The target is an FHA domain-containing protein from Pseudomonadota.

Target sequence: MAILAQLVDDVVVSKFDLKPGQLTIGRHPDNDVMIDDISVSGHHAVIEVVSSKYLDGALEFFIVDKGSKNGTFINEQSVNERERLVDGDVVRLAWNKFKLIDDGGNQLASTAHVLQ

Starting minibinder sequence: SKIQEVEDLVDEYQDNGGVLERSEYEALRIPSEMAKKHRRRLENGEGDQELSRLIYRIALKLLEIIIAILRPMVAEARRRKRERGEPDDNQ

In silico complex, binder last:
């Protein structure tokens, strides 16, 4: 199981399940993850979740910036268009932070990473 | 709604090359949050209804002021974009 954990002052305040398909993120209420923050674009970004049989059924994650005004970042590095996400990455949309936690059959590793 | 109008104006400002700092986004967000919070309290019968009605009215007035400030900023951003020869998003 994989989640996108929303962080406020380094505290998890919300969790969103990541399942194969797409998770839309933005200010507009039609998004799967709505961020009620005017600095976030209406349709800011998408997380793509790909299930691969060639990777022992593991999930792969990508983030796609949809032309956001204030940017999408992975560990404070800007995303031009599409970038790979891995467990423990901190994703920032404008000034809203999230952490990718991939605990799909590797629970202990994901937990240790969050605690560090 | 006034909240939506502010959001639309901010989007248009940025579409025309306008830039807002983090602190400016926070200042725009506060009246919208106040209005939403106290509207919900009034709808649900939560808390001091008279106070929430006052706060809601104040928040709406602040949104009106923000709109009045944003409109000329958007107009100026559109004018500057045309002077640069960039395509106008308004077809």
């Amino acid at each position: 199981m994989a989640i996108l954990a929303q962080l406020v002052d380094d505290v998890v305040v919300s969790k969103f399940d990541l399942k194969p398909g797409q998770l839309t993120i933005g200010r507009h209420p039609d998004n799967d993850v709505m961020i009620d923050d005017i600095s976030v674009s209406g349709h800011h970004a998408v997380i793509e979740v790909v299930s691969s049989k060639y990777l022992d059924g593991a999930l792969e994650f990508f983030i796609v910036d949809k032309g956001s005004k204030n940017g999408t970042f992975i560990n404070e590095q800007s995303v031009n268009e599409r970038e790979r996400l891995v467990d423990g990455d901190v994703v920032r949309l404008a000034w809203n932070k999230f952490k990718l936690i991939d605990d799909g059959g590797n629970q202990l590793a994901s937990t240790a990473h969050v605690l560090q | 709604s006034k909240i939506q109008e502010v959001e639309d104006l901010v989007d248009e400002y940025q579409d025309n090359g306008g830039v807002l700092e983090r602190s400016e986004y926070e200042a725009l967000r506060i009246p919208s949050e106040m209005a939403k919070k106290h509207r919900r309290r009034l709808e649900n019968g939560e808390g001091d209804q008279e106070l929430s009605r006052l706060i809601y009215r104040i928040a709406l007035k602040l949104l009106e002021i923000i709109i009045a400030i944003l409109r000329p900023m958007v107009a100026e951003a559109r004018r500057r974009k045309r002077e640069r020869g960039e395509p106008d998003d308004n077809q």

All structures and outcomes here come from computed predictions of the interface, not from measurements.

The first variant carries R29N, in helix 2 of the binder, and predicted binding is greatly improved. The arginine only grazes target D37 and I38. The shorter asparagine rests against both loop residues and forms hydrogen bonds to D37 and to the backbone of I38. A compact amide probably suits this spot because it can reach those polar groups while lying close to the loop. Binder E7 also no longer sits near the like charge of target D36. R29N becomes part of the parent sequence, the best design so far, on which the next variant is built.

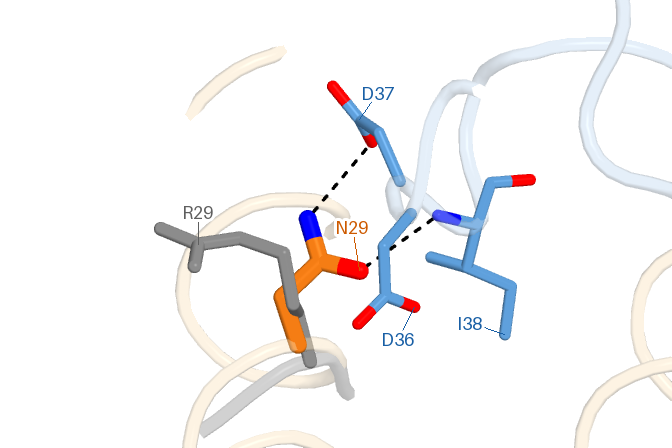
Close-up of R29N, with the old side chain in gray, the new one in orange and target D36, D37 and I38 in blue. Here and below, any dashes link polar atoms that lie close in one sampled model; the text follows the consensus of the predictions, so the two can differ.

D15P, in helix 1, is predicted to strongly destabilize the complex. In the parent sequence, binder D15 forms a salt bridge with target K69, whereas the variant cannot be placed reliably on the target. Proline removes the charge and also lacks the backbone NH that a helix uses for hydrogen bonding, so the cause may be a distorted helix as much as a lost contact. D15 is kept.

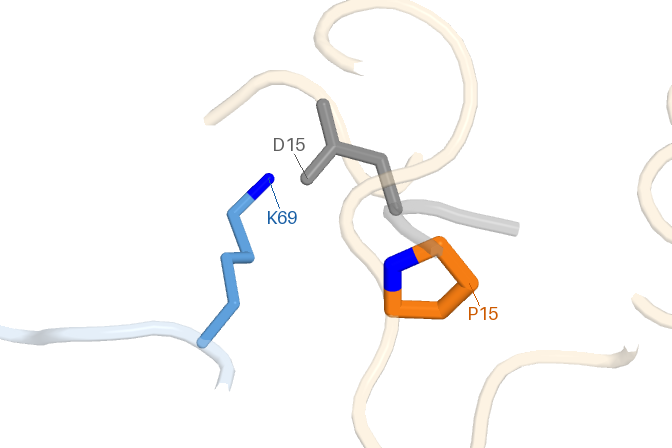
D15P, with the variant laid onto the pose of the parent sequence, beside target K69.

With R22P, in helix 2, predicted binding is sharply reduced. Binder R22 lies against target W95, and the proline does too, so the contacts alone do not explain the drop. Proline may strain the helix, and its small ring may be a poor substitute for a long, charged side chain next to a tryptophan. The mutation is not carried forward.

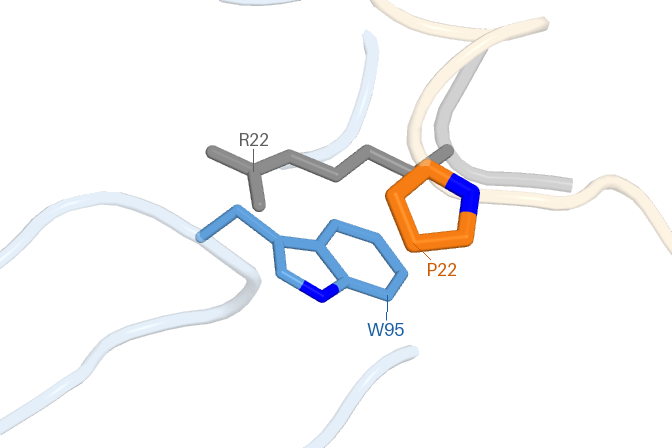
R22P shown with target W95.

The helix 1 mutation D11H is predicted to be deleterious. Binder D11 makes a salt bridge with target R27. Histidine still touches that arginine and hydrogen bonds to it, but it is mostly uncharged at neutral pH, and binder E7 loses its packing against R27 as well. This suggests that the arginine is better served by a negative charge than by a neutral polar partner. The parent sequence retains D11.

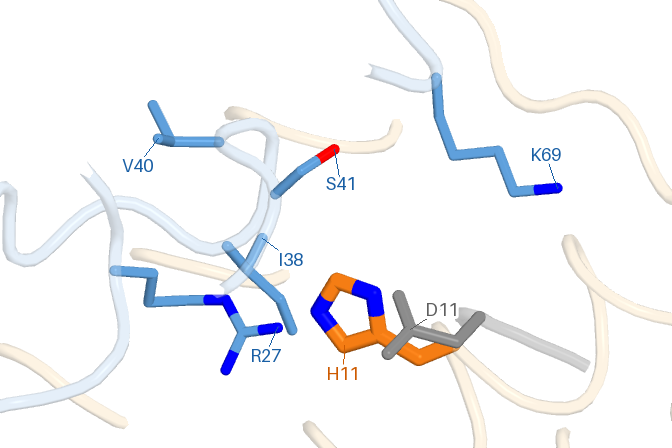
D11H among target R27, I38, V40, S41 and K69.

N29K, in helix 2, reduces predicted binding. The lysine makes only glancing contact with target D37 and I38, much as the original arginine does, and the asparagine's hydrogen bonds to D37 and the I38 backbone disappear. Binder E7 is again close to the like charge of target D36. A positive residue might seem a natural partner for D37, but fit appears to matter more here than opposite charge. N29 stays.

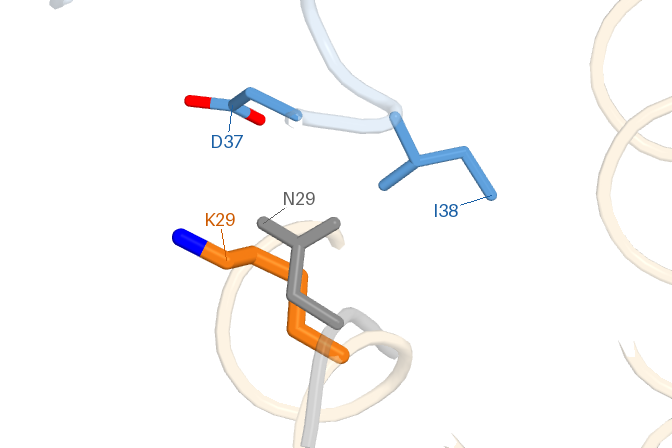
N29K next to target D37 and I38.

V10Y, in helix 1, is predicted to be strongly deleterious. Binder V10 makes a hydrophobic contact with target I38, and with tyrosine in its place the prediction settles on no dependable binding arrangement. A likely reading is that the space beside I38 accommodates a small aliphatic group but not a large aromatic ring. The valine is retained.

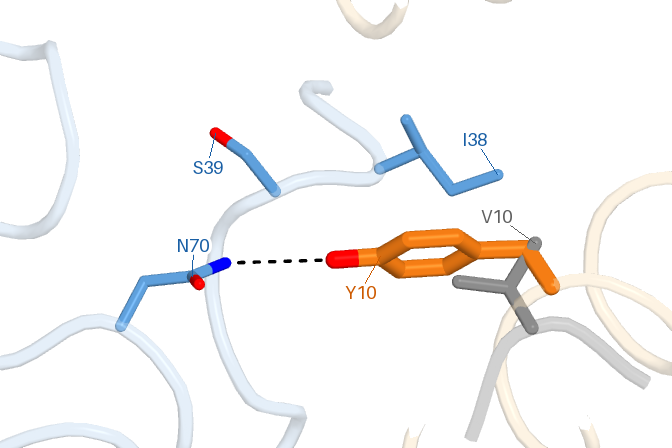
V10Y with target I38, S39 and N70.

The next variant, N29M in helix 2, is predicted to destabilize the complex. Methionine still lies against target D37 and I38, but it forms neither of the asparagine's hydrogen bonds, and binder E7 ends up near the negative charge of target D36. Since the packing survives, the result points to the polar bonds as an important part of what asparagine contributes. The parent sequence is left as it is.

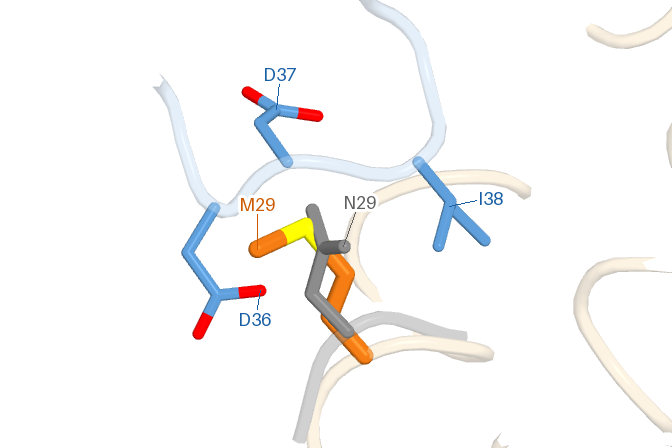
N29M beside target D36, D37 and I38.

For V6A, in helix 1, predicted binding is reduced. Binder V6 only brushes target I38, and alanine has no consistent contact with the target. The neighboring binder residue E7 also stops packing against target R27 and comes close to target D36. The valine may therefore matter less for its own contact than for helping to seat this part of the helix. V6 is kept.

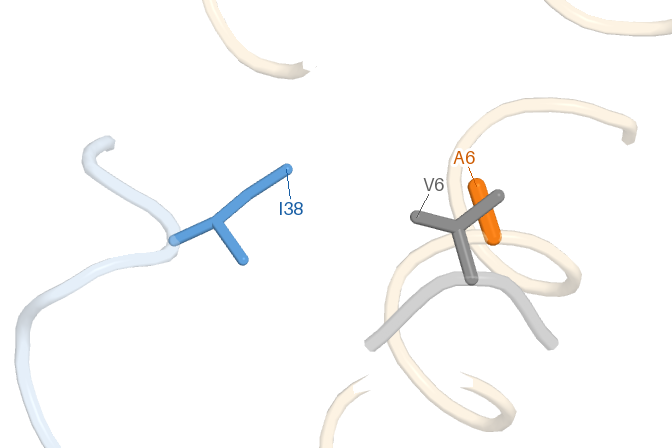
V6A shown with target I38.

N29V, in helix 2, is predicted to destabilize the complex severely. The variant has no reliable bound model, so its contacts cannot be compared with those of the parent sequence. A valine side chain cannot reproduce the asparagine's hydrogen bonds to target D37 and the I38 backbone. It also branches right next to the backbone, which is less favorable in a helix and could crowd the target loop, perhaps explaining why it fares worse than lysine or methionine. N29 again stays.

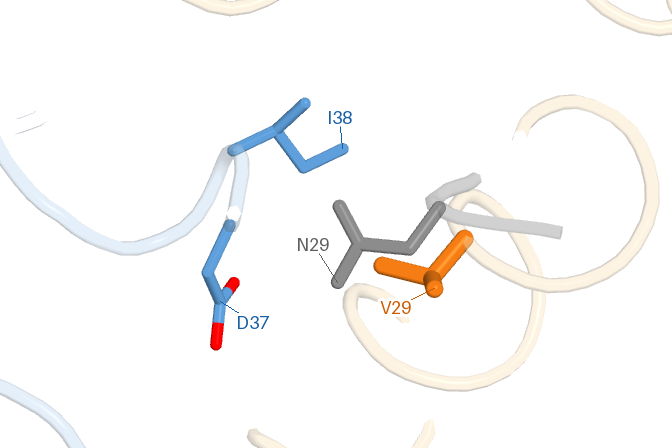
N29V alongside target D37 and I38.

Y25V, also in helix 2, greatly reduces predicted binding. Binder Y25 lies against target I38, S39, N70 and W95 and hydrogen bonds to N70, so a single side chain links several target loops. With valine, no convincing complex is predicted. The small side chain presumably cannot span that surface, and it has no polar group to offer N70. The tyrosine remains.

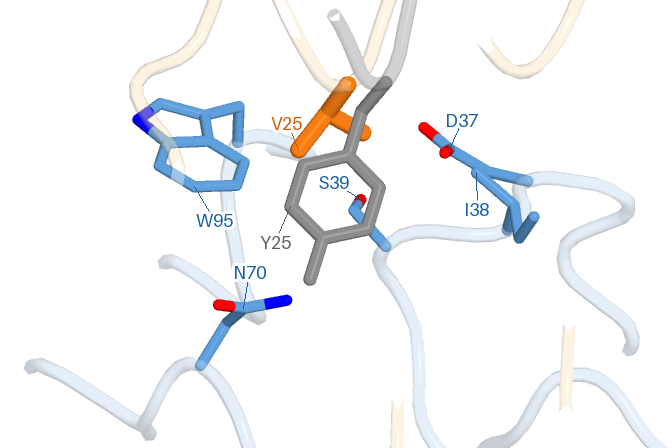
Y25V among target D37, I38, S39, N70 and W95.

K36R, farther along helix 2, is predicted to be neutral. Binder K36 touches target D36 and forms a salt bridge with it, and arginine does the same. Either long, positive side chain seems able to serve this aspartate. With no clear gain from the exchange, the parent sequence keeps the lysine.

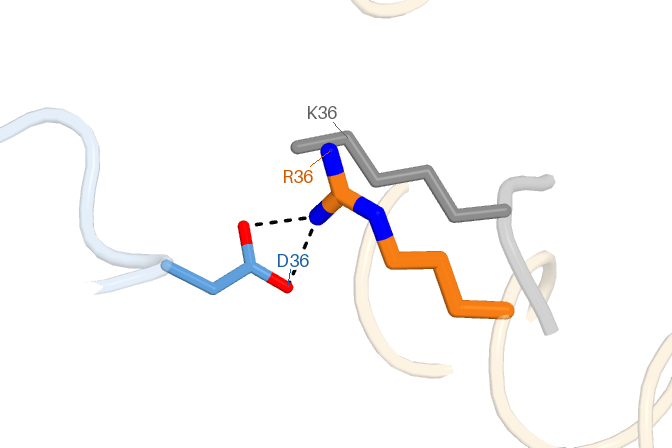
Binder mutation K36R with target D36.

The helix 2 mutation R22M is predicted to be highly deleterious. The arginine rests on target W95, while the methionine variant cannot be positioned with confidence. Methionine is long and is comfortable in helices, so helix disruption is unlikely to be the whole explanation at this position. Taken with R22P, the result suggests a need for arginine itself, perhaps because its flat, positive head group pairs well with an aromatic ring. R22 is retained.

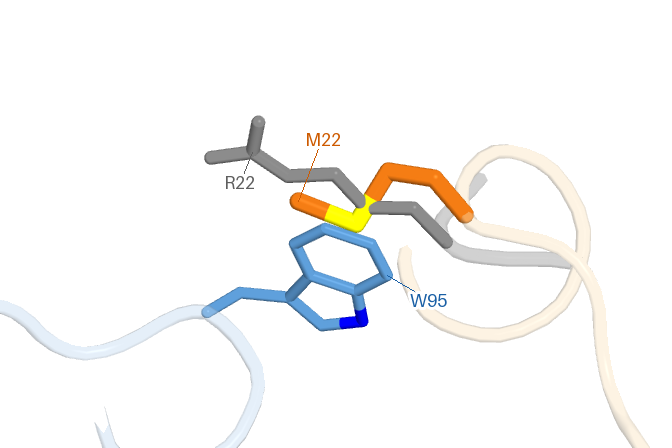
R22M next to target W95.

With Q14S, in helix 1, predicted binding is improved. Binder Q14 touches target K69 and hydrogen bonds to target N70, and serine keeps only the K69 contact. Elsewhere, binder Y25 gains contact with K69, while binder D15 loses its salt bridge to that lysine, and binder E7 leaves target I38 and sits near target D36. These mixed changes do not clearly explain the gain, although the smaller side chain may let K69 settle against the tyrosine. The D15 salt bridge appears dispensable, which favors helix distortion as the explanation for D15P. Q14S joins R29N in the parent sequence.

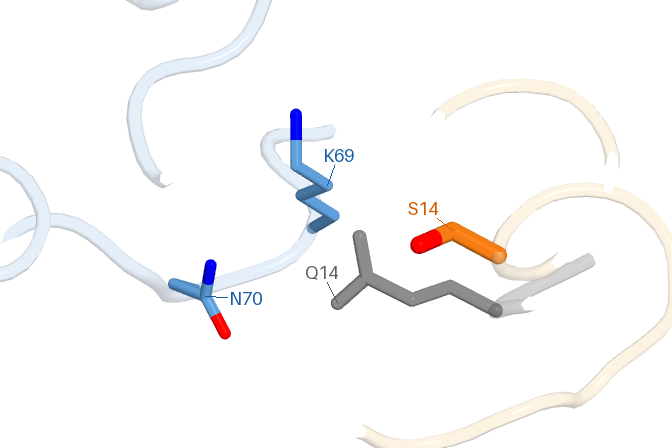
Q14S beside target K69 and N70.

Y25F, in helix 2, is predicted to strongly destabilize the complex. Phenylalanine preserves the ring's contacts with target I38, S39, K69, N70 and W95, but the hydrogen bond to N70 is gone. Because the two side chains differ only by a hydroxyl, this variant isolates that group in a way that Y25V does not. Filling the space is apparently not enough without the bond to N70. Y25 is kept.

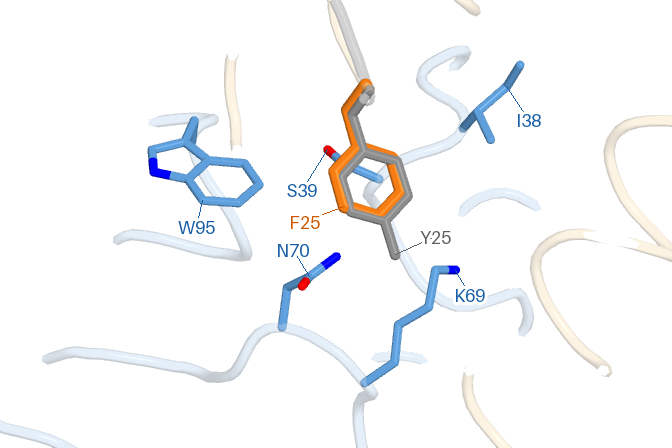
Y25F with target I38, S39, K69, N70 and W95.

E33R, in helix 2, is predicted to be beneficial. Binder E33 has no lasting contact with the target, whereas arginine reaches target D36, lies against it and hydrogen bonds to its backbone. Binder E7 is also no longer close to that aspartate. Replacing a negative side chain with a long, positive hydrogen bond donor plausibly suits this acidic loop, even though the modelled contact is not a salt bridge. E33R is carried into the parent sequence.

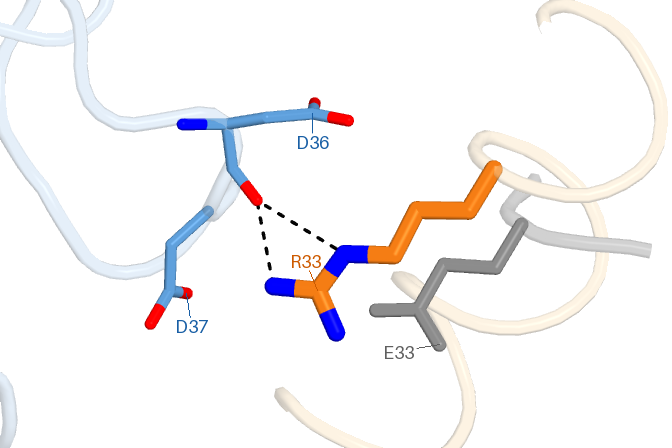
E33R alongside target D36 and D37.

For V6Y, in helix 1, predicted binding is greatly reduced. Like the valine, the tyrosine hardly contacts target I38, but the binder now shifts on the target. Binder E7 loses both its packing and its salt bridge with target R27 and touches I38 instead, and binder D11 loses a salt bridge with target K69. The bulky ring seems to displace helix 1 from its charged partners. Given that alanine is also unfavorable, this position appears to prefer an intermediate size, and V6 stays.

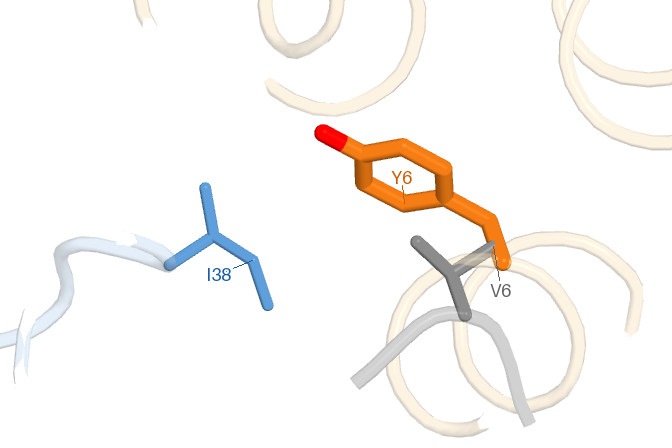
V6Y next to target I38.

The best design overall combines Q14S, R29N and E33R. Its predicted binding is greatly improved over that of the starting design, and its interface is modelled with confidence.

Final minibinder sequence: SKIQEVEDLVDEYSDNGGVLERSEYEALNIPSRMAKKHRRRLENGEGDQELSRLIYRIALKLLEIIIAILRPMVAEARRRKRERGEPDDNQ

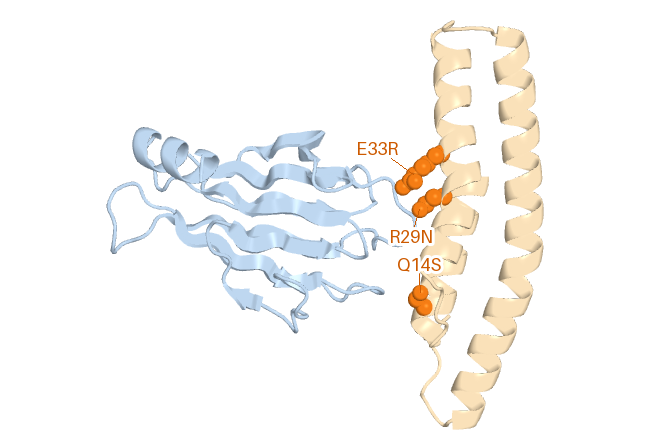
The whole final complex, with the target in pale blue, the binder in pale orange and the side chains that differ from the start as orange spheres.

The predictions favor a binder that meets this target's loops with well-placed hydrogen bonds from helix 2. Binder position 25 wants tyrosine, with its ring against target I38, S39, K69 and W95 and its hydroxyl bonded to N70. Position 29 wants asparagine, which bonds to target D37 and the I38 backbone. At both positions, side chains that keep the packing but lose the hydrogen bonds are predicted to bind less well. Around them, arginine is favored at binder position 22 against target W95 and at position 33 against target D36, while either lysine or arginine at binder position 36 supplies the salt bridge to D36.

On helix 1, the predictions favor acidic residues facing the target's basic ones, with binder E7 and D11 pairing with target R27 and D11 also with target K69, although E7 itself is not varied. Valine suits binder positions 6 and 10 near target I38, and serine is preferred to glutamine at position 14. The changes to avoid in the binder are proline at helical positions 15 and 22, tyrosine at 6 or 10, alanine at 6, loss of the charge at 11 or 22, long basic or hydrophobic side chains at 29, and removal of the tyrosine hydroxyl at 25.